User: The target is a flavin reductase like domain-containing protein from Actinomycetes, possibly just one domain: MSIHSDHPFLPPRDRRDPVRRLRGLMPSPVTIWTSAEGTTRDGWTISSVLVADGEPAELVALVDEDSDWWDLFRRTELATVNVLRQGQGWLSDVFARVAPSPGGPFRTGEWSDDAHGPRLVHAAAWAGVRLVDADPGHAGWGLLVRAVVESLELPESEMEALEHRRGRYL

The starting design is an 84-residue minibinder: DEEVRREGLKLFRYLIERAKEEGDDEALAEAEEFKGFLDNPEFIKYIYEVYEFLKDRPHLSFERQAQMFLNAMESFEKYYKKNQ

Co-folded model of the target and the binder:
């Protein structure tokens, strides 16, 4: 039976591409990158993300060239990187476009406005970033995107963990 | 469209019966709460959008489909309360 393949945070077991299996052995954070321009907002789940220490610090990500969010980000050159925490797999699925989002993806979760892009109210962390190069090269199927960190906020994780341990889903 | 409403109701009834069979009292309570929205045209559009998404993805398990439907209903409820 396929019960183990339905785990909310793991790919189904029938994903047997060796490269995808290799990636599964190398856990990485799950993020949602969001941007806004006027009344338009968009976002996309990105899980191939690295933090590059420096002054300024940067994030490096593999970005789907065909995402509507990339077109918006490239135009505004600004994004909020919303770091997800345990229990937010549904949000990840919605913004990866592997789950339905009636009325649009931002009707899932709670969002507030920010100059860099919508912030997920219950995220584990937020980074406001500025795109380094609007015409990046590729790494594999994705664009190799660099973004400078302009702001960084971390919520108190212990208080949110206590709410999670009481069996509530956010 | 009357056909969309009928198909949405079939999926809704299926989810309720599934929650009963699995003894998931929290999911059942949430589904019963959503019964009050069955005559709301905006809610029916949510059901329809989930149905259309799932129609092209027959390989998904029943558990996955049910979770997708319940999450969309929760999204609708938040939207509805915010805009009332």
């Amino acid at each position: 039976m396929s019960i183990h393949s339905d785990h909310p945070f793991l790919p189904p077991r029938d994903r047997r591409d060796p490269v995808r299996r290799l990636r599964g052995l190398m856990p990485s954070p799950v993020t949602i990158w969001t941007s806004a321009e006027g009344t338009t907002r968009d976002g996309w789940t990105i899980s191939s993300v690295l933090v590059a220490d420096g002054e300024p610090a940067e994030l490096v990500a593999l970005v789907d060239e065909d995402s509507d969010w990339w077109d918006l980000f490239r135009r505004t050159e600004l994004a909020t990187v919303n770091v997800l925490r345990q229990g937010q797999g549904w949000l990840s699925d919605v913004f990866a476009r592997v789950a339905p989002s009636p009325g649009g993806p931002f009707r899932t979760g709670e969002w507030s406005d920010d100059a860099h892009g919508p912030r997920l109210v219950h995220a584990a962390a937020w980074a406001g970033v500025r795109l380094v190069d609007a015409d990046p090269g590729h790494a594999g199927w994705g664009l190799l995107v660099r973004a400078v960190v302009e702001s960084l906020e971390l919520p108190e994780s212990e208080m949110e963990a206590l709410e999670h341990r009481r069996g509530r889903y956010l | 469209d009357e056909e969309v409403r009928r198909e949405g109701l079939k999926l809704f009834r299926y989810l309720i019966e599934r929650a009963k069979e699995e003894g998931d009292d929290e999911a059942l309570a949430e589904a019963e709460e959503f019964k009050g929205f069955l005559d709301n045209p905006e809610f029916i559009k949510y059901i329809y959008e989930v149905y259309e998404f799932l129609k092209d993805r027959p390989h998904l398990s029943f558990e996955r489909q049910a979770q997708m439907f319940l999450n969309a209903m929760e999204s609708f409820e938040k939207y509805y309360k915010k805009n009332q």

Where do they meet?

Reply: Binder helices 3 and 4 cover a target loop whose V98, A99, P100 and P102 offer a nonpolar surface, flanked by the target's W90, D93 and R107. All structures and binding outcomes here are computed rather than measured.

User: In what direction, if any, would N to M at position 71 of the binder move binding?

Reply: Upward, by prediction, so this mutant becomes the running best. Both side chains rest against target W90 from helix 4, but nonpolar methionine probably suits the aromatic ring better than an amide does.

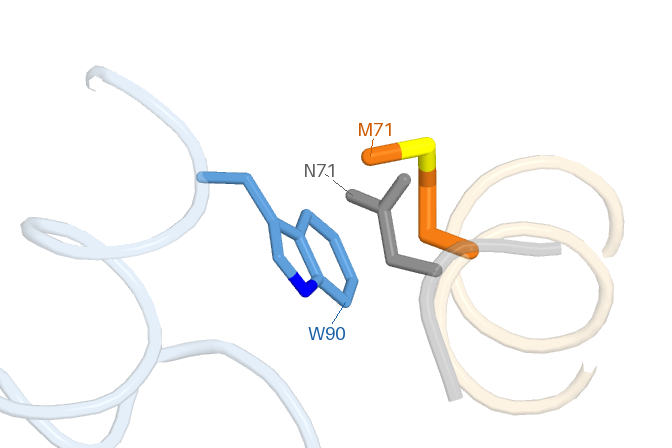
N to M at position 71 beside target W90, with the old side chain gray, the new one orange and target residues blue. In every panel, a dashed line is a polar contact in that particular model; the text counts only contacts that most of the models share.

User: Does A to Y at position 72 make this binder stickier?

Reply: No, it is predicted to be far less sticky and is dropped. Binder A72, on helix 4, sits against target P102, and the mutant has no reliable placement. Tyrosine probably needs more room than is available.

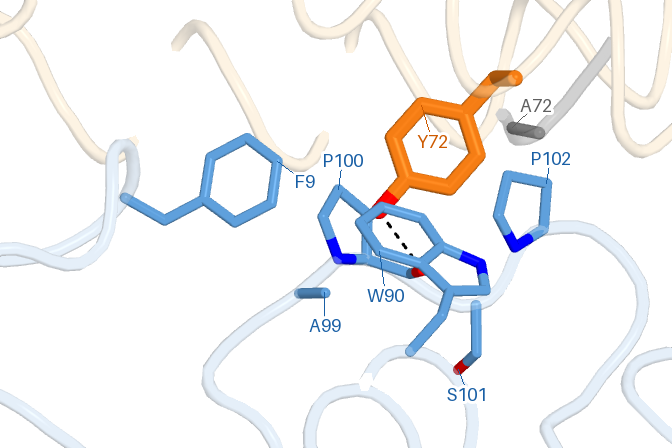
A to Y at position 72, with target W90 and A99 through P102.

User: Tighter or looser binding after E to N at position 42?

Reply: Looser, as modelled, so glutamate stays. Binder E42, on helix 3, forms a salt bridge with target R107, which neutral asparagine cannot do. That may explain the loss, though the mutant's pose is uncertain.

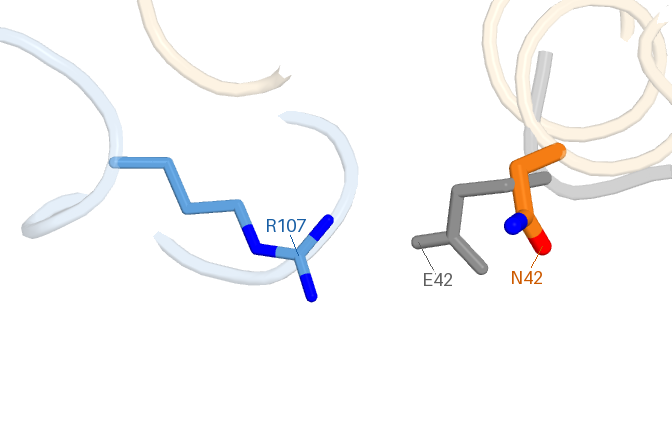
E to N at position 42, with target R107.

User: How would you describe the impact of Y to D at position 46 with Q to E at position 67?

Reply: Positive, the prediction says, and both carry forward. On helix 3, position 46 keeps touching target P102 and trades a hydrogen bond to target R107 for a salt bridge. On helix 4, position 67 newly reaches target W90, while binder E49 loses its hydrogen bond to the target's G103 backbone. Either substitution could supply the gain.

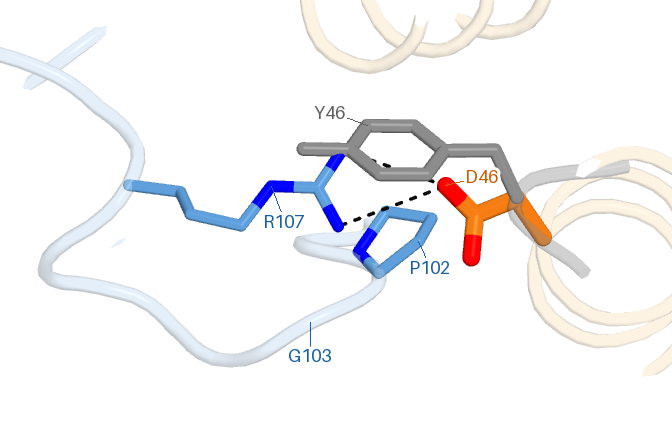
Y to D at position 46, with target P102, G103 and R107.

User: Should the mutant with E to R at position 17 and M to Q at position 71 bind worse than the running best?

Reply: Yes, worse binding is expected, so neither is kept. Position 17, on helix 1, has no lasting target contact either way, and Q71 still meets target W90. Binder A72 moves from target P102 to W90, binder F76 picks up P102, and binder S75 hydrogen-bonds to target T108. Returning an amide to position 71 is the likelier cause.

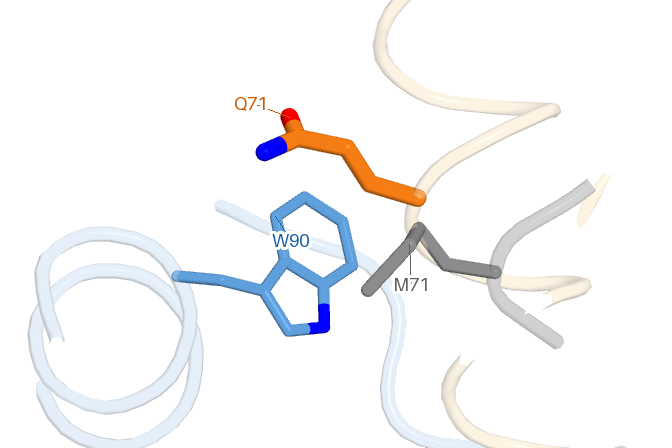
M to Q at position 71, with target W90.

User: Classify the effect of M to F at position 68 with S to V at position 75 as increased, decreased or unchanged binding.

Reply: Decreased sharply, by prediction, and the pair is discarded. On helix 4, M68 lies against target W90, A99 and P100, while S75 hydrogen-bonds to target R107. The mutant cannot be placed with confidence. Valine lacks serine's hydroxyl and phenylalanine adds bulk, but this pair cannot separate those effects.

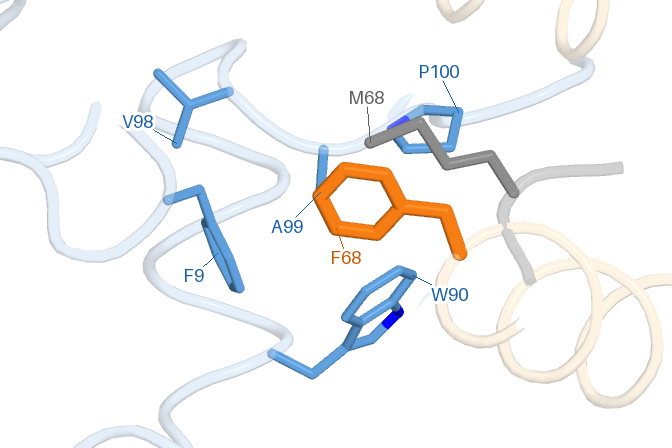
M to F at position 68, with target F9, W90 and V98 through P100.

User: In what direction, if any, would M to F at position 68 alone move binding?

Reply: No direction; computed binding stays about level, and methionine remains. Phenylalanine covers the same target W90, A99 and P100. This implicates valine at position 75 in the previous loss, at least alongside binder F68.

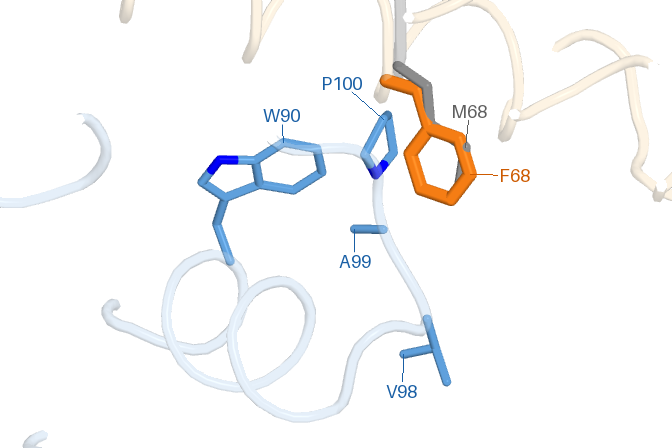
M to F at position 68, with target W90 and V98 through P100.

User: Does F to L at position 53 with A to R at position 72 make the binder stickier?

Reply: No, far less sticky in the prediction, with no dependable pose, so both are dropped. Binder F53, on helix 3, spans target V98, A99 and P100, while binder A72 meets target P102. Leucine may cover too little, arginine may crowd the proline, or both.

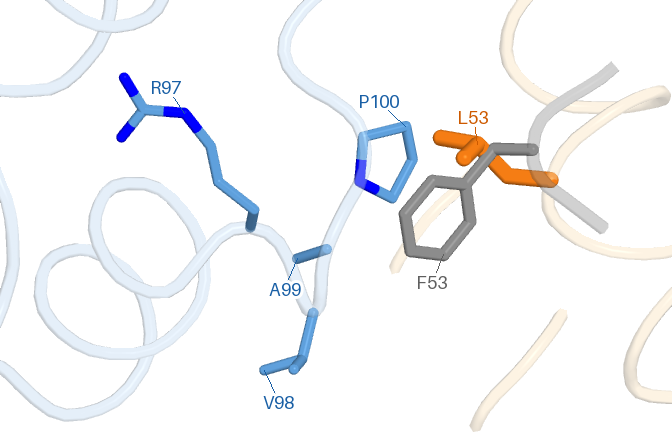
F to L at position 53, with target R97 through P100.

User: Tighter or looser after E to L at position 7 and A to I at position 31?

Reply: Tighter, as modelled, and both join the running best. These positions, on helices 1 and 2, make no stable target contact before or after. The pose shifts and binder E49 regains its hydrogen bond to the target's G103 backbone, but direct contacts do not explain how the substitutions help.

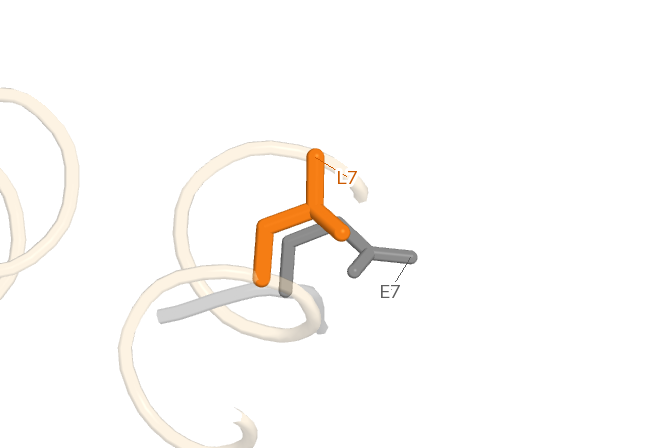
E to L at position 7, with no target residue near enough to draw.

User: What is the impact of H to G at position 59 with S to T at position 61?

Reply: Negligible, most likely, for predicted binding, so neither is adopted. Both lie in a binder loop. The pose shifts and H59's faint contact with target D6 disappears, while position 61 stays unengaged, suggesting these side chains contribute little.

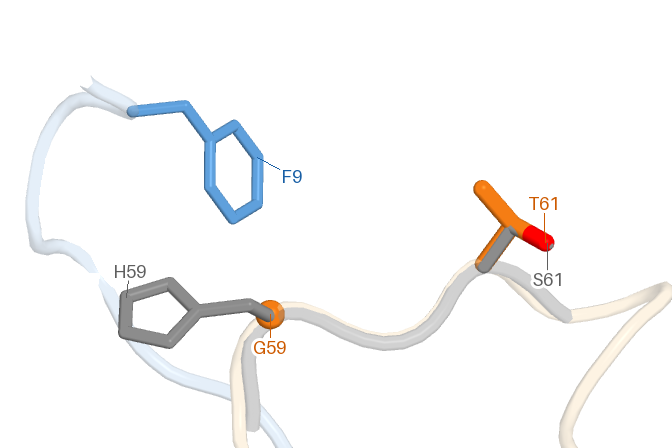
H to G at position 59 and S to T at position 61, with target F9.

User: Should E to L at position 49 with L to F at position 60 bind worse than the running best?

Reply: Yes, far worse by prediction, so both are rejected. Binder L49 still touches target P102, but its side chain cannot hydrogen-bond to the G103 backbone. Loop position 60 loses target D6, and binder V50 loses target P102, although binder M68 gains target A99. The missing hydrogen bond may matter, but an earlier mutant improves despite losing it.

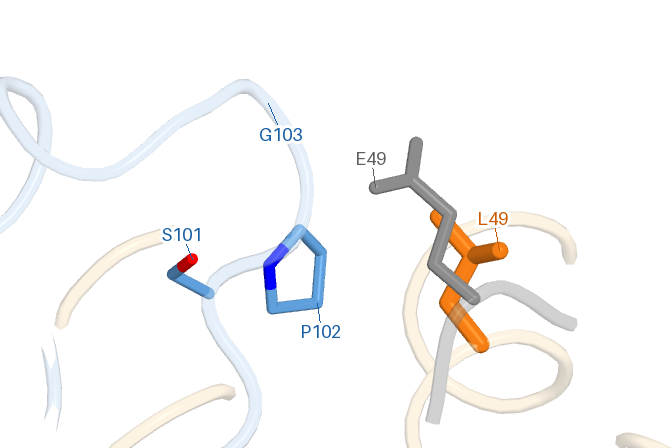
E to L at position 49, with target S101, P102 and G103.

User: Classify the effect on binding of D to Y at position 46 with H to T at position 59.

Reply: Decreased, as computed, and the running best stands. Position 46 keeps target P102, but its salt bridge with target R107 reverts to a hydrogen bond. The pose shifts, binder V50 leaves P102, and position 59 stops grazing target D6. Since losing that light touch seems harmless earlier, the lost charge is the stronger suspect.

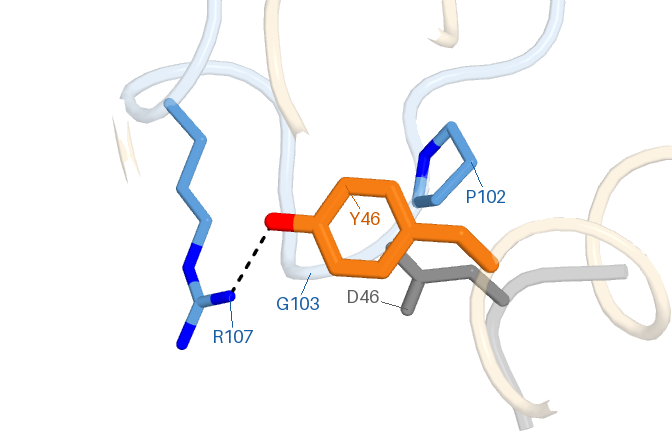
D to Y at position 46, with target P102, G103 and R107.

User: Which way, if any, would M to E at position 68 with A to L at position 72 move binding?

Reply: Steeply downward, by prediction, and neither stays. Binder M68 covers target W90 and P100, and binder A72 meets target P102; the mutant has no trustworthy pose. Burying a charge and overfilling a small space are both plausible causes.

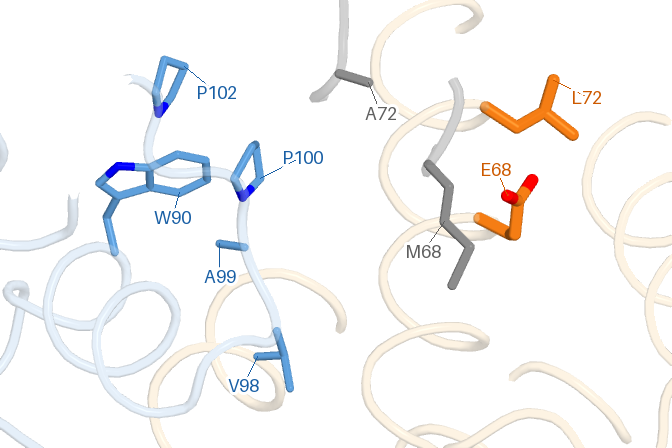
M to E at position 68 and A to L at position 72, with target W90, P100 and P102.

User: Does F to V at position 53 make the binder stickier?

Reply: No, it is modelled as far less sticky, so phenylalanine stays. Valine retains target P100 but loses V98 and A99, and binder V50 loses target P102. A salt bridge gained between binder R64 and target D93 does not compensate. This stretch seems to need the ring's breadth.

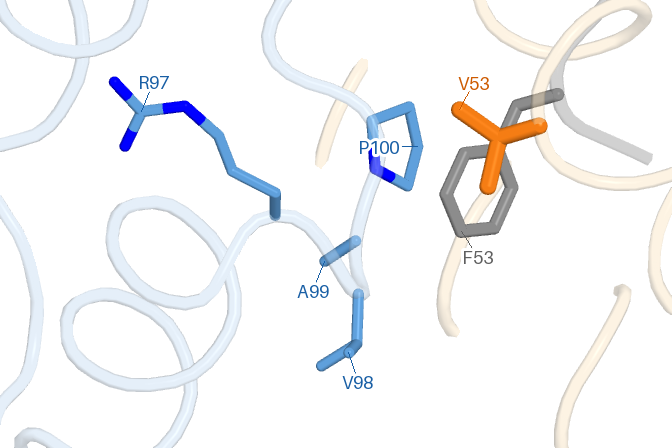
F to V at position 53, with target R97 through P100.

User: Tighter or looser after H to G at position 59 and M to N at position 68?

Reply: Much looser, by prediction, with no credible placement, so both are discarded. Binder H59 only brushes target D6, and glycine there appears tolerated earlier. The likelier problem is short, polar asparagine replacing methionine against target W90 and P100.

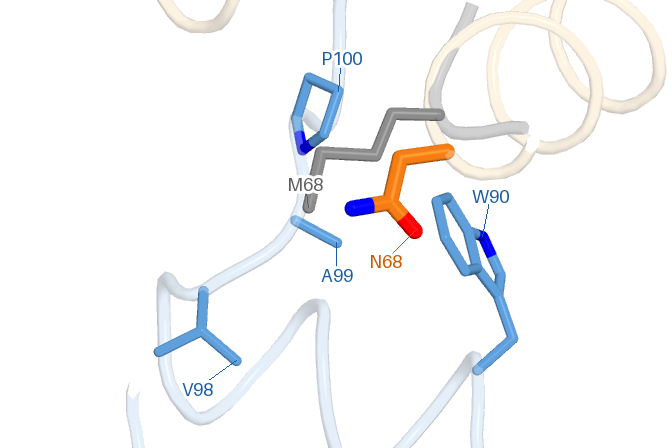
M to N at position 68, with target W90 and V98 through P100.

User: How would you describe the impact of S to V at position 75 with Y to D at position 79?

Reply: Positive, as predicted, and both are kept. On helix 4, S75 only skims target R107 and T108, whereas V75 rests against R107. Position 79 goes from leaning on that arginine to forming a salt bridge, and the pose shifts. Valine may be acceptable now because serine no longer has a hydrogen bond to lose, or because position 68 is methionine. Neither substitution can be credited alone.

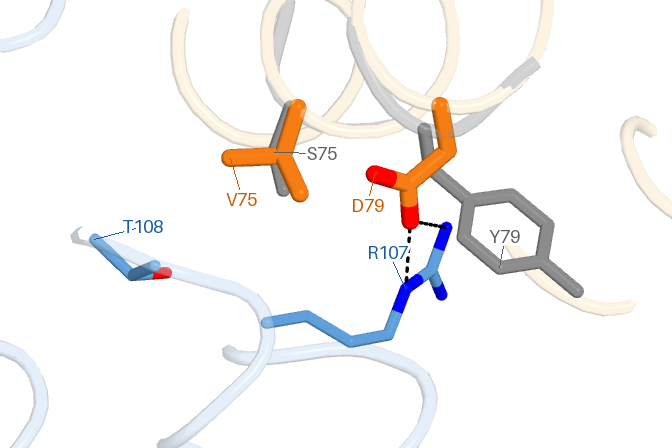
S to V at position 75 and Y to D at position 79, with target R107 and T108.

User: Which design is best overall?

Reply: That mutant, predicted to bind far better than the start, with a confidently modelled interface: DEEVRRLGLKLFRYLIERAKEEGDDEALAEIEEFKGFLDNPEFIKDIYEVYEFLKDRPHLSFERQAEMFLMAMEVFEKDYKKNQ

It carries the new residues L7, I31, D46, E67, M71, V75 and D79.

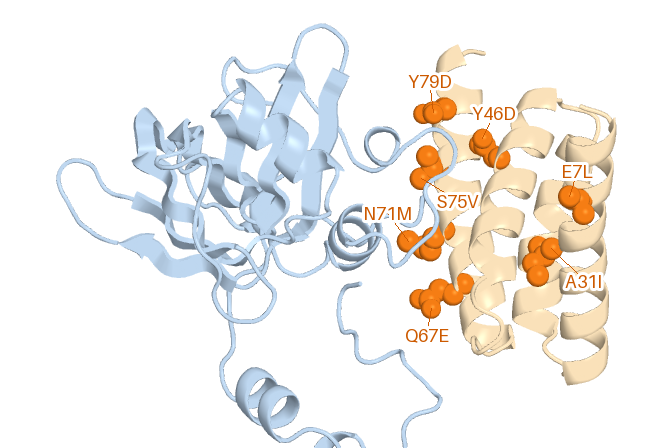
The final complex, target pale blue and binder pale orange, with side chains that differ from the start as orange spheres.

User: What does this target want from a binder?

Reply: The predictions favor a nonpolar center: broad, aromatic F53 across target V98 through P100, sizeable hydrophobic M68 and M71 against target W90, and V50 and small A72 against target P102. Phenylalanine also serves at position 68. Around that center, they favor acidic D46 and D79 pairing with target R107, V75 alongside, and E49 reaching the target's G103 backbone, though that evidence comes from paired substitutions.

They argue against shrinking binder position 53, enlarging 72, putting polar side chains at 68 or 71, or removing the acids at 46 and 49. The acid at 42 also appears useful early on, although it is outside the final interface.